# Swapping side chains on a nanobody against a thiamine biosynthesis protein

The target is a thiamine biosynthesis protein from Porphyridium, or possibly one domain of it.

Target sequence: METKSYIFDNRIRIKLNGEFFSCSTNFSIANLIDYLDFQSEKVILEHNSKLVHSNEFHQSFLKDGDNVEIVTIVGGG

Starting nanobody, numbered sequentially along the chain: QVQLVETGGGLVQPGGSLRLSCTASGFTFSNHIMTWYRQAPGKQRELVAVITSSGGYTNYTDSVRGRFTISRDNTKNMVYLQMNSLKPEDTAVYYCNVSRSSSWGQGTQVTVSS

Backbone model:
Amino acid sequence: METKSYIFDNRIRIKLNGEFFSCSTNFSIANLIDYLDFQSEKVILEHNSKLVHSNEFHQSFLKDGDNVEIVTIVGGG
Amino acid sequence: QVQLVETGGGLVQPGGSLRLSCTASGFTFSNHIMTWYRQAPGKQRELVAVITSSGGYTNYTDSVRGRFTISRDNTKNMVYLQMNSLKPEDTAVYYCNVSRSSSWGQGTQVTVSS
């Protein structure tokens, strides 16, 4: 599709579990979950200290300076 | 810097109860998910329980569900783990943590033995 370079005009930086993560503008929480290869129904996620349920991931977008915390719960040890 | 201090461990008989406490400092406690992990000898550290920043939602690994309760007090910067109906397989060092911080406390030993 794009021939030479595809430049995102804007990049944002967030903190993901305390570490910096860079992504494009318009990056949703659903995009983040897909990138991390998590199962949406098996995560507990807070966006800026507010719980986001999995049915809201597609509507929730990241902004520069955001904090995201993700914990996965799987059985067994 | 993040500091986590676990207390409340001890020796208890099967079927007994313990309440673990974790004092946290070095970050804005009320803004973060808190977790309990445990590590038994020869095993990898495993997640036990998780609680959201407000305390409104909790979840547990299957082996402790219905027996353990995580709670928090954001006014005291404390997270707790109430452990009931303890079994020998619960024997481990227990650690609290903030989200997925690389900073760990010394943990508190829980030993369940008759």

Nothing here is measured in a lab: structures and binding effects alike are computational predictions.

## 1. S53→R

The binder's S53, in CDR2, hydrogen bonds to target E46 through both backbone and side chain, and also to the backbone of target S49. Should we worry that S53→R might wreck binding?

Prediction: Yes, binding gets much worse.

The model finds no reliable way to seat this candidate. Arginine could in principle pair with glutamate, but it is probably too long to reproduce serine's short-range bonds.

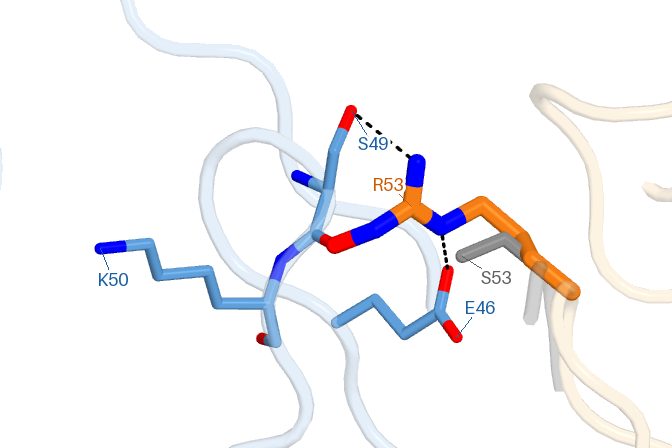
S53→R beside target E46, S49 and K50, with the old side chain in gray, the new one in orange and target residues in blue. Dashes in these pictures mark polar contacts in a single prediction; some don't hold up in repeat predictions, and the text doesn't count them.

## 2. S53→I

This candidate replaces the same serine, the partner of target E46 and S49, with a branched hydrocarbon. Before S53→I goes on the order sheet, does it hurt binding?

Prediction: Yes, binding suffers badly.

Again the placement is uncertain. Isoleucine has no hydroxyl and adds bulk, a likely mismatch for this polar spot.

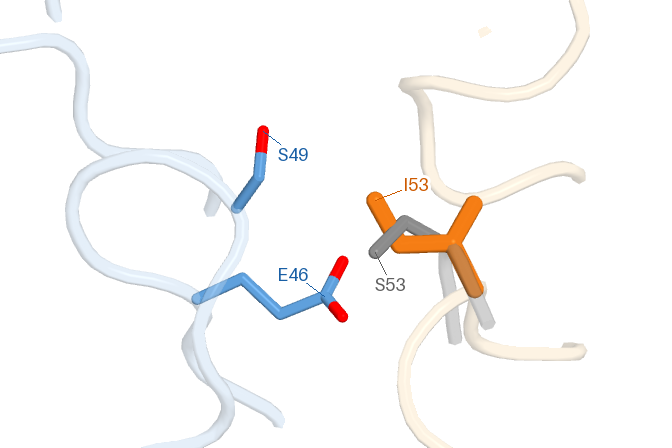
S53→I with target E46 and S49.

## 3. T52→S

Next door in CDR2, the binder's T52 rests against target L51. Is T52→S likely to strengthen binding?

Prediction: Yes, it likely does.

Serine only grazes target I44, E46 and L51, so extra contact doesn't explain the gain. Shedding a methyl group may let the loop settle more comfortably. This candidate becomes the working design.

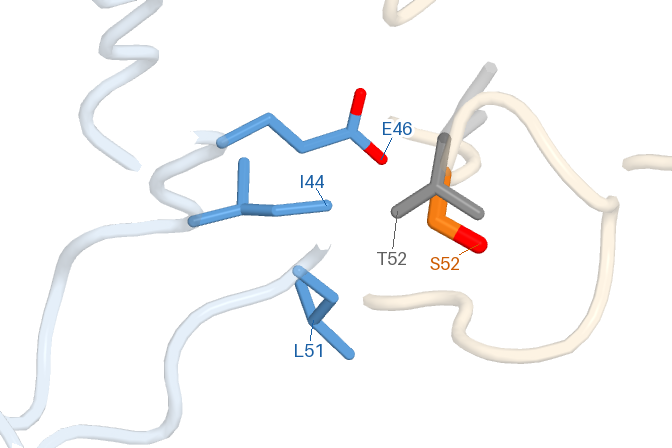
T52→S among target I44, E46 and L51.

## 4. I51→Y

The binder's I51, also in CDR2, just brushes target I44. Is there reason to fear I51→Y?

Prediction: Yes, binding worsens sharply.

Tyrosine makes no lasting contact with the target. Elsewhere, binder L47, S54 and S99 gain contacts, while binder N31 and I33 lose their packing against target S49 and I44, respectively. Position 51 usually faces into a nanobody's fold, so a large ring may distort the binding surface from behind.

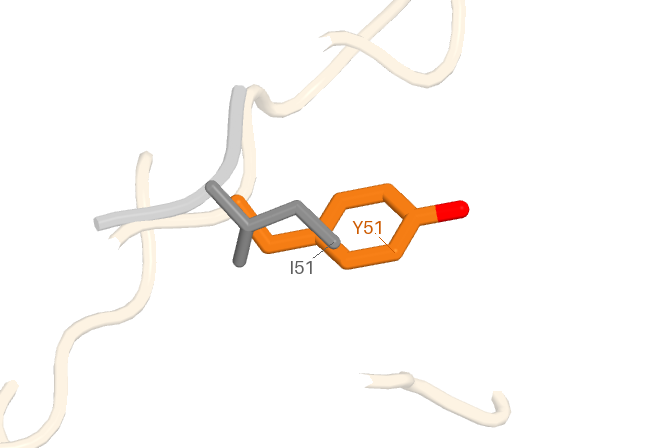
I51→Y, with no target residue near enough to draw.

## 5. I33→R

In CDR1, the binder's I33 nestles against target I44, E46, E69 and V71, and its backbone hydrogen bonds to E69. Would ordering I33→R cost us binding?

Prediction: Yes, a great deal.

No convincing complex emerges. Two nearby glutamates might seem to welcome a positive charge, but the site is also partly hydrophobic and probably needs isoleucine's compact shape.

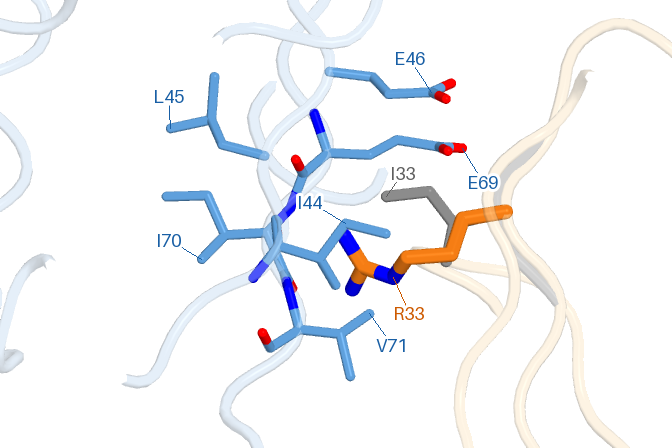
I33→R laid onto the earlier design's pose, near target I44, E46, E69 and V71.

## 6. S99→H

The binder's S99, in CDR3, lies at the fringe of target N17, E69 and V71. Is S99→H likely to tighten the grip?

Prediction: No, it probably weakens it greatly.

Histidine does lean on target E69, so the contacts alone don't explain the loss. Its ring may crowd a glutamate that binder H32 and I33 already engage.

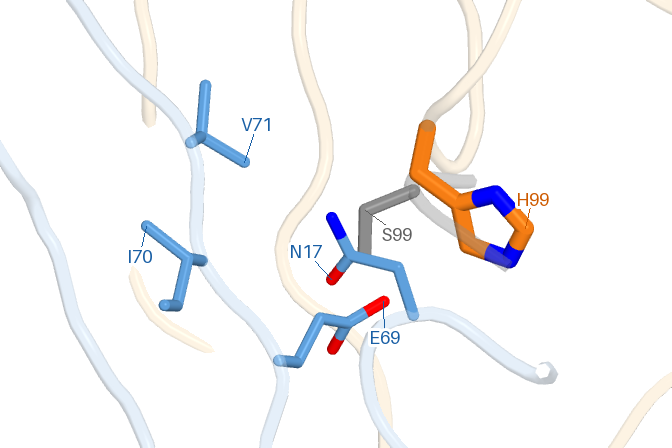
S99→H with target N17, E69, I70 and V71.

## 7. T35→W

At the end of CDR1, the binder's T35 sits against target V71. Should T35→W make us nervous?

Prediction: Yes, binding falls steeply.

Tryptophan still meets V71, and binder S99 gains a hydrogen bond to target E69. But the much larger side chain finds no additional partner, which suggests it has little room here.

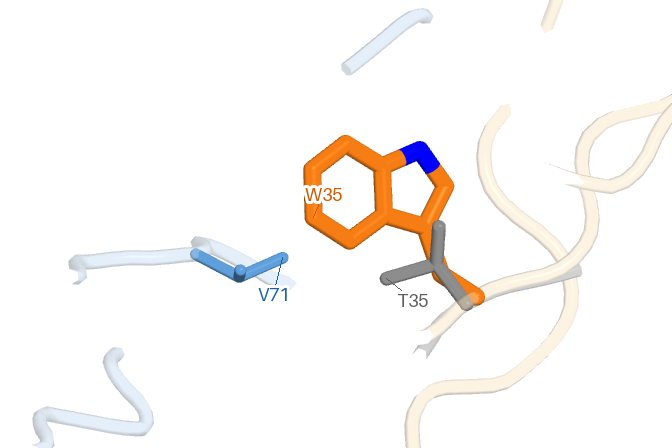
T35→W facing target V71.

## 8. V50→Y and Y57→E

In CDR2, the binder's V50 covers target I44, V71 and I73, while its Y57 lies on target I44 and L51. Before we order V50→Y with Y57→E, does the pair hurt binding?

Prediction: Yes, severely.

Both new residues keep the same neighbors, and binder S99 again bonds to target E69. Bringing a hydroxyl and a charge onto a hydrophobic patch could be costly, though this candidate can't separate the two swaps.

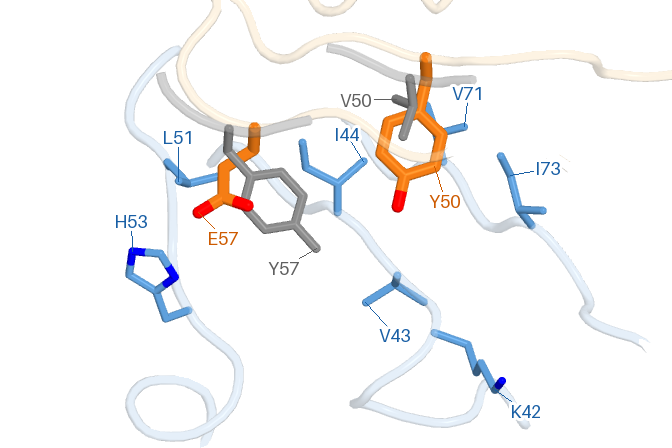
V50→Y and Y57→E with target I44, L51, V71 and I73.

## 9. S53→R and Y57→L

Binder S53 bonds to target E46 and S49, and binder Y57 covers target I44 and L51. Are S53→R and Y57→L together likely to improve binding?

Prediction: No, they probably make it far weaker.

The model cannot place the nanobody with confidence. S53→R does that by itself on the starting design, so we learn little about leucine at 57.

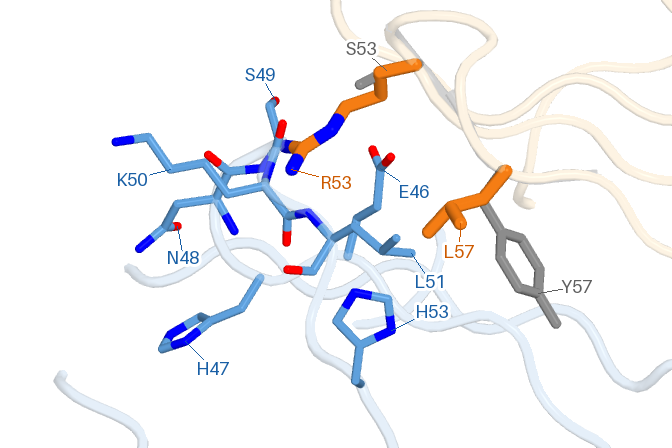
S53→R and Y57→L laid onto the earlier design's pose, near target E46, S49, L51 and H53.

## 10. I51→F and S52→R

Binder I51 and S52 both skim target I44, and S52 also skims target E46 and L51. Might I51→F with S52→R wreck binding?

Prediction: Yes, the loss is large.

There is no trustworthy pose to inspect. Phenylalanine echoes the earlier tyrosine at 51, and arginine adds length where trimming helped, so either could be responsible.

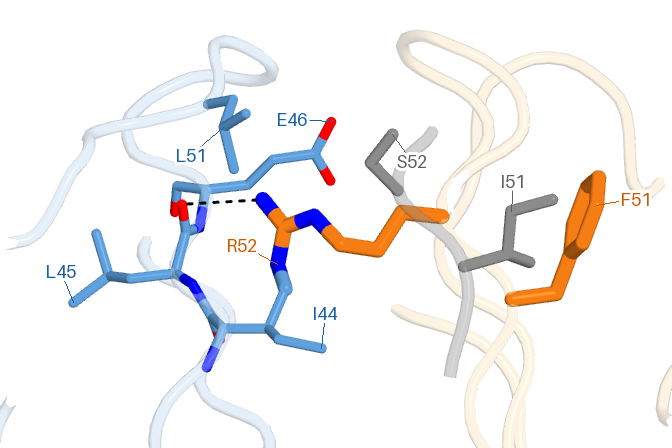
I51→F and S52→R with target I44, L45, E46 and L51.

## 11. V50→L

The binder's V50 touches the hydrophobic trio of target I44, V71 and I73, and leucine is one carbon larger. If V50→L goes on the order, does binding suffer?

Prediction: Yes, heavily.

Leucine reaches the same three residues, and binder S99 picks up its bond to target E69, so the contacts offer no explanation. Valine's particular shape may matter, since staying hydrophobic is not enough.

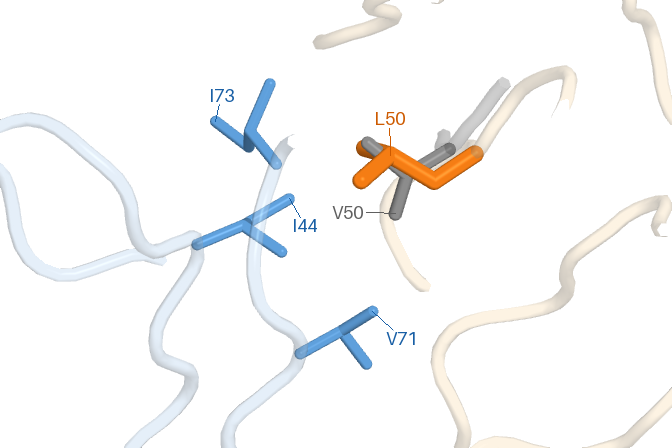
V50→L against target I44, V71 and I73.

## 12. T35→G and S52→Y

Binder T35 rests on target V71, while binder S52 lightly touches target I44, E46 and L51. Is combining T35→G with S52→Y likely to help?

Prediction: No, binding probably drops a long way.

The candidate has no dependable placement. Glycine removes the side chain that meets V71, and tyrosine may crowd CDR2, but their effects can't be told apart here.

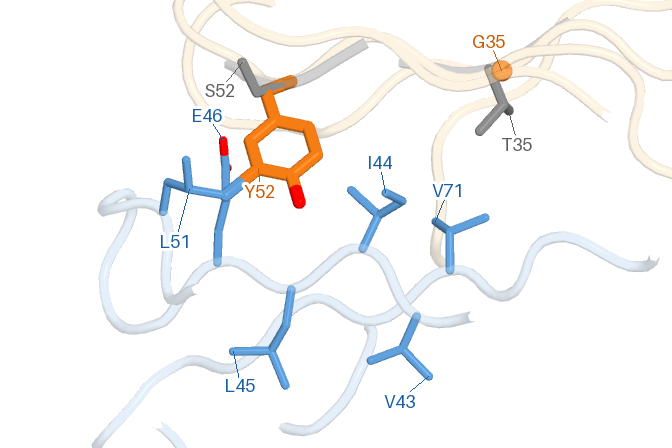
T35→G and S52→Y with target I44, E46, L51 and V71.

## 13. S53→Y

Tyrosine keeps a hydroxyl at binder position 53, where serine bonds to target E46 and S49. Should S53→Y concern us?

Prediction: Yes, binding is much poorer.

The model finds no secure pose. Tyrosine's hydroxyl sits at the far end of a ring, so the site seems to need this group close to the backbone.

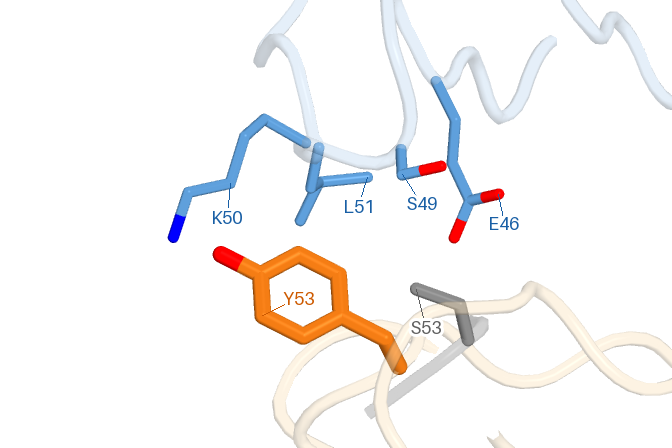
S53→Y with target E46, S49, K50 and L51.

## 14. H32→R and S53→Y

The binder's H32, in CDR1, presses against target E69 and hydrogen bonds to it, while binder S53 holds target E46 and S49. Before ordering H32→R with S53→Y, should we expect harm?

Prediction: Yes, binding suffers greatly.

The arrangement is again unreliable. S53→Y alone is enough for that, which leaves the effect of arginine at 32 unknown.

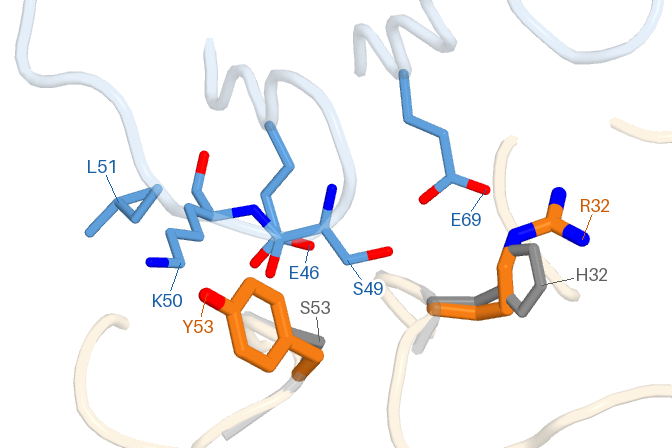
H32→R and S53→Y laid onto the earlier design's pose, near target E46, S49 and E69.

## 15. R100→I

In CDR3, the binder's R100 only just reaches target N17. Is R100→I likely to strengthen binding?

Prediction: Yes, probably.

Isoleucine settles against target G18, and binder S99 now packs against target N17. Glycine leaves its backbone exposed, and a compact side chain may cover it better than a long, charged one. The working design now carries T52→S and R100→I.

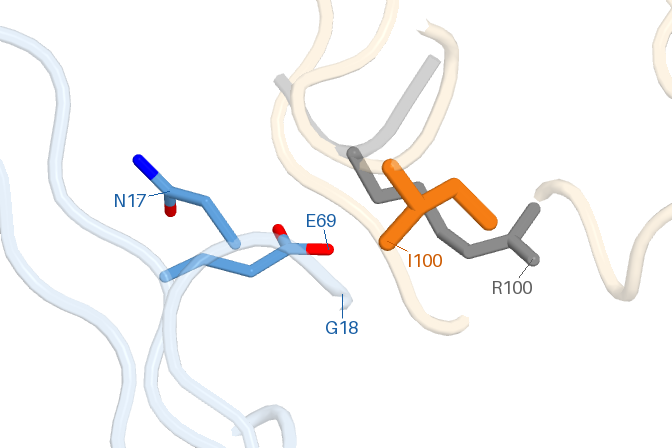
R100→I with target N17, G18 and E69.

## 16. V50→W

Binder V50 still spans target I44, V71 and I73. Should we worry about V50→W?

Prediction: Yes, binding worsens.

The nanobody shifts, and tryptophan keeps target I44 but trades V71 and I73 for L51. Binder Y57 moves from target I44 to target H53, binder N31 and I33 each lose a packing contact, and binder S99 gains one with target E69. The shift may accommodate some of the bulk, which could be why this loss is milder than leucine's.

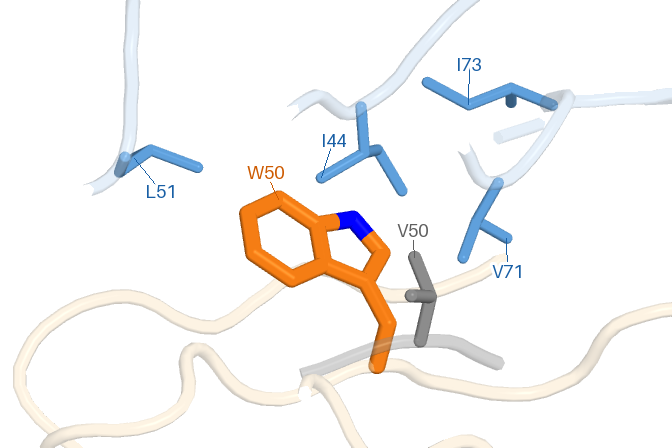
V50→W with target I44, L51, V71 and I73.

## 17. S52→Y

This time the binder's S52, in faint contact with target I44, E46 and L51, changes alone. Before S52→Y joins the order sheet, does it hurt binding?

Prediction: Yes, by a wide margin.

Tyrosine packs against all three and hydrogen bonds to the backbone of target L45, while binder N31 loses its packing on target S49. Those added contacts may come at the price of strain, consistent with serine outdoing threonine here.

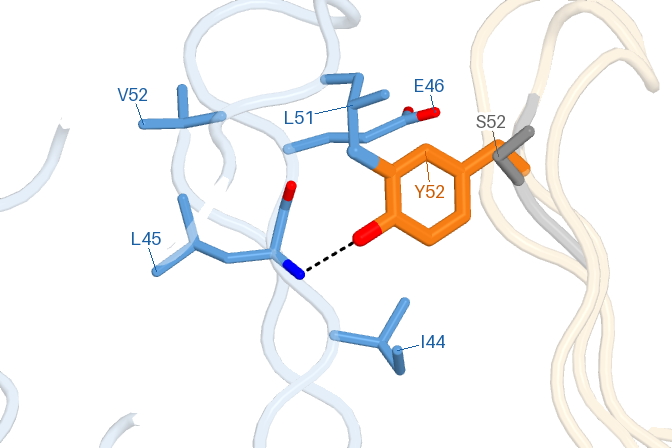
S52→Y with target I44, L45, E46 and L51.

## 18. N59→W and S99→P

The binder's N59, in CDR2, touches target I73, and its S99, in CDR3, touches target N17. Are N59→W and S99→P likely to strengthen binding?

Prediction: Yes, together they likely do.

Tryptophan bridges target I44 and I73, and proline meets both target N17 and E69. Binder L47 gains target V71 as binder V50 loses it, and binder I33 lets go of target I44. The indole may cover more hydrophobic surface and proline may stiffen CDR3, but neither swap is tested alone. Both enter the working design.

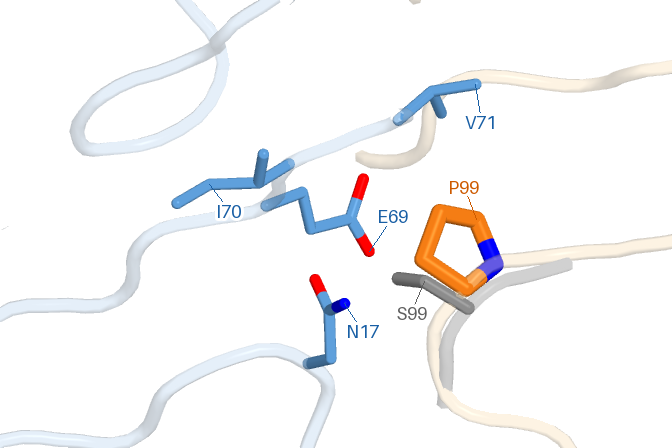
S99→P with target N17, E69, I70 and V71.

## What this target wants

The best design overall carries T52→S, N59→W, S99→P and R100→I. It has a confidently modelled interface and is predicted to bind far better than the starting nanobody.

Final sequence: QVQLVETGGGLVQPGGSLRLSCTASGFTFSNHIMTWYRQAPGKQRELVAVISSSGGYTWYTDSVRGRFTISRDNTKNMVYLQMNSLKPEDTAVYYCNVPISSSWGQGTQVTVSS

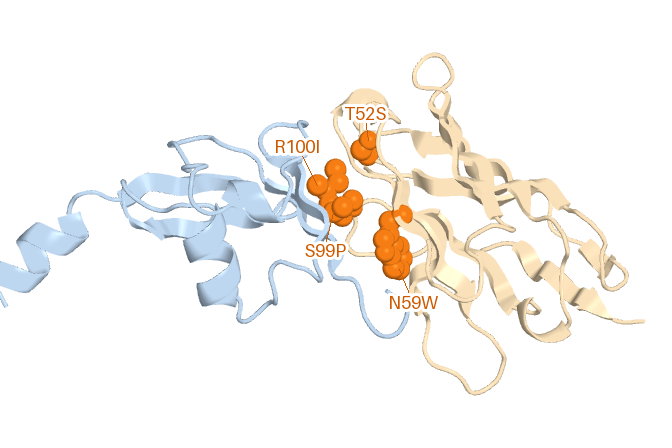
The whole final complex, with the target in pale blue, the binder in pale orange and the changed side chains as orange spheres.

The predictions favor keeping the polar anchors. Binder S53 holds target E46 and S49, helped at S49 by the backbone of binder N31, while binder H32 and the backbone of I33 hold target E69. In the final model, binder D62 adds a backbone hydrogen bond to target G76.

Over target I44, L51, V71 and I73, they favor closely fitted, mostly hydrophobic coverage: compact I33, T35 and V50 on the binder, alongside its L47 and aromatic Y57. CDR2 does best with a small serine at 52, and CDR3 with isoleucine at 100 against target N17 and G18. Tryptophan at 59 and proline at 99 are supported only as a pair.

They argue against enlarging binder positions 35 and 50 through 53, placing histidine at 99, or putting arginine at 33 or 53 to reach the target's glutamates. On this surface, predicted binding seems to depend more on fit than on added contacts.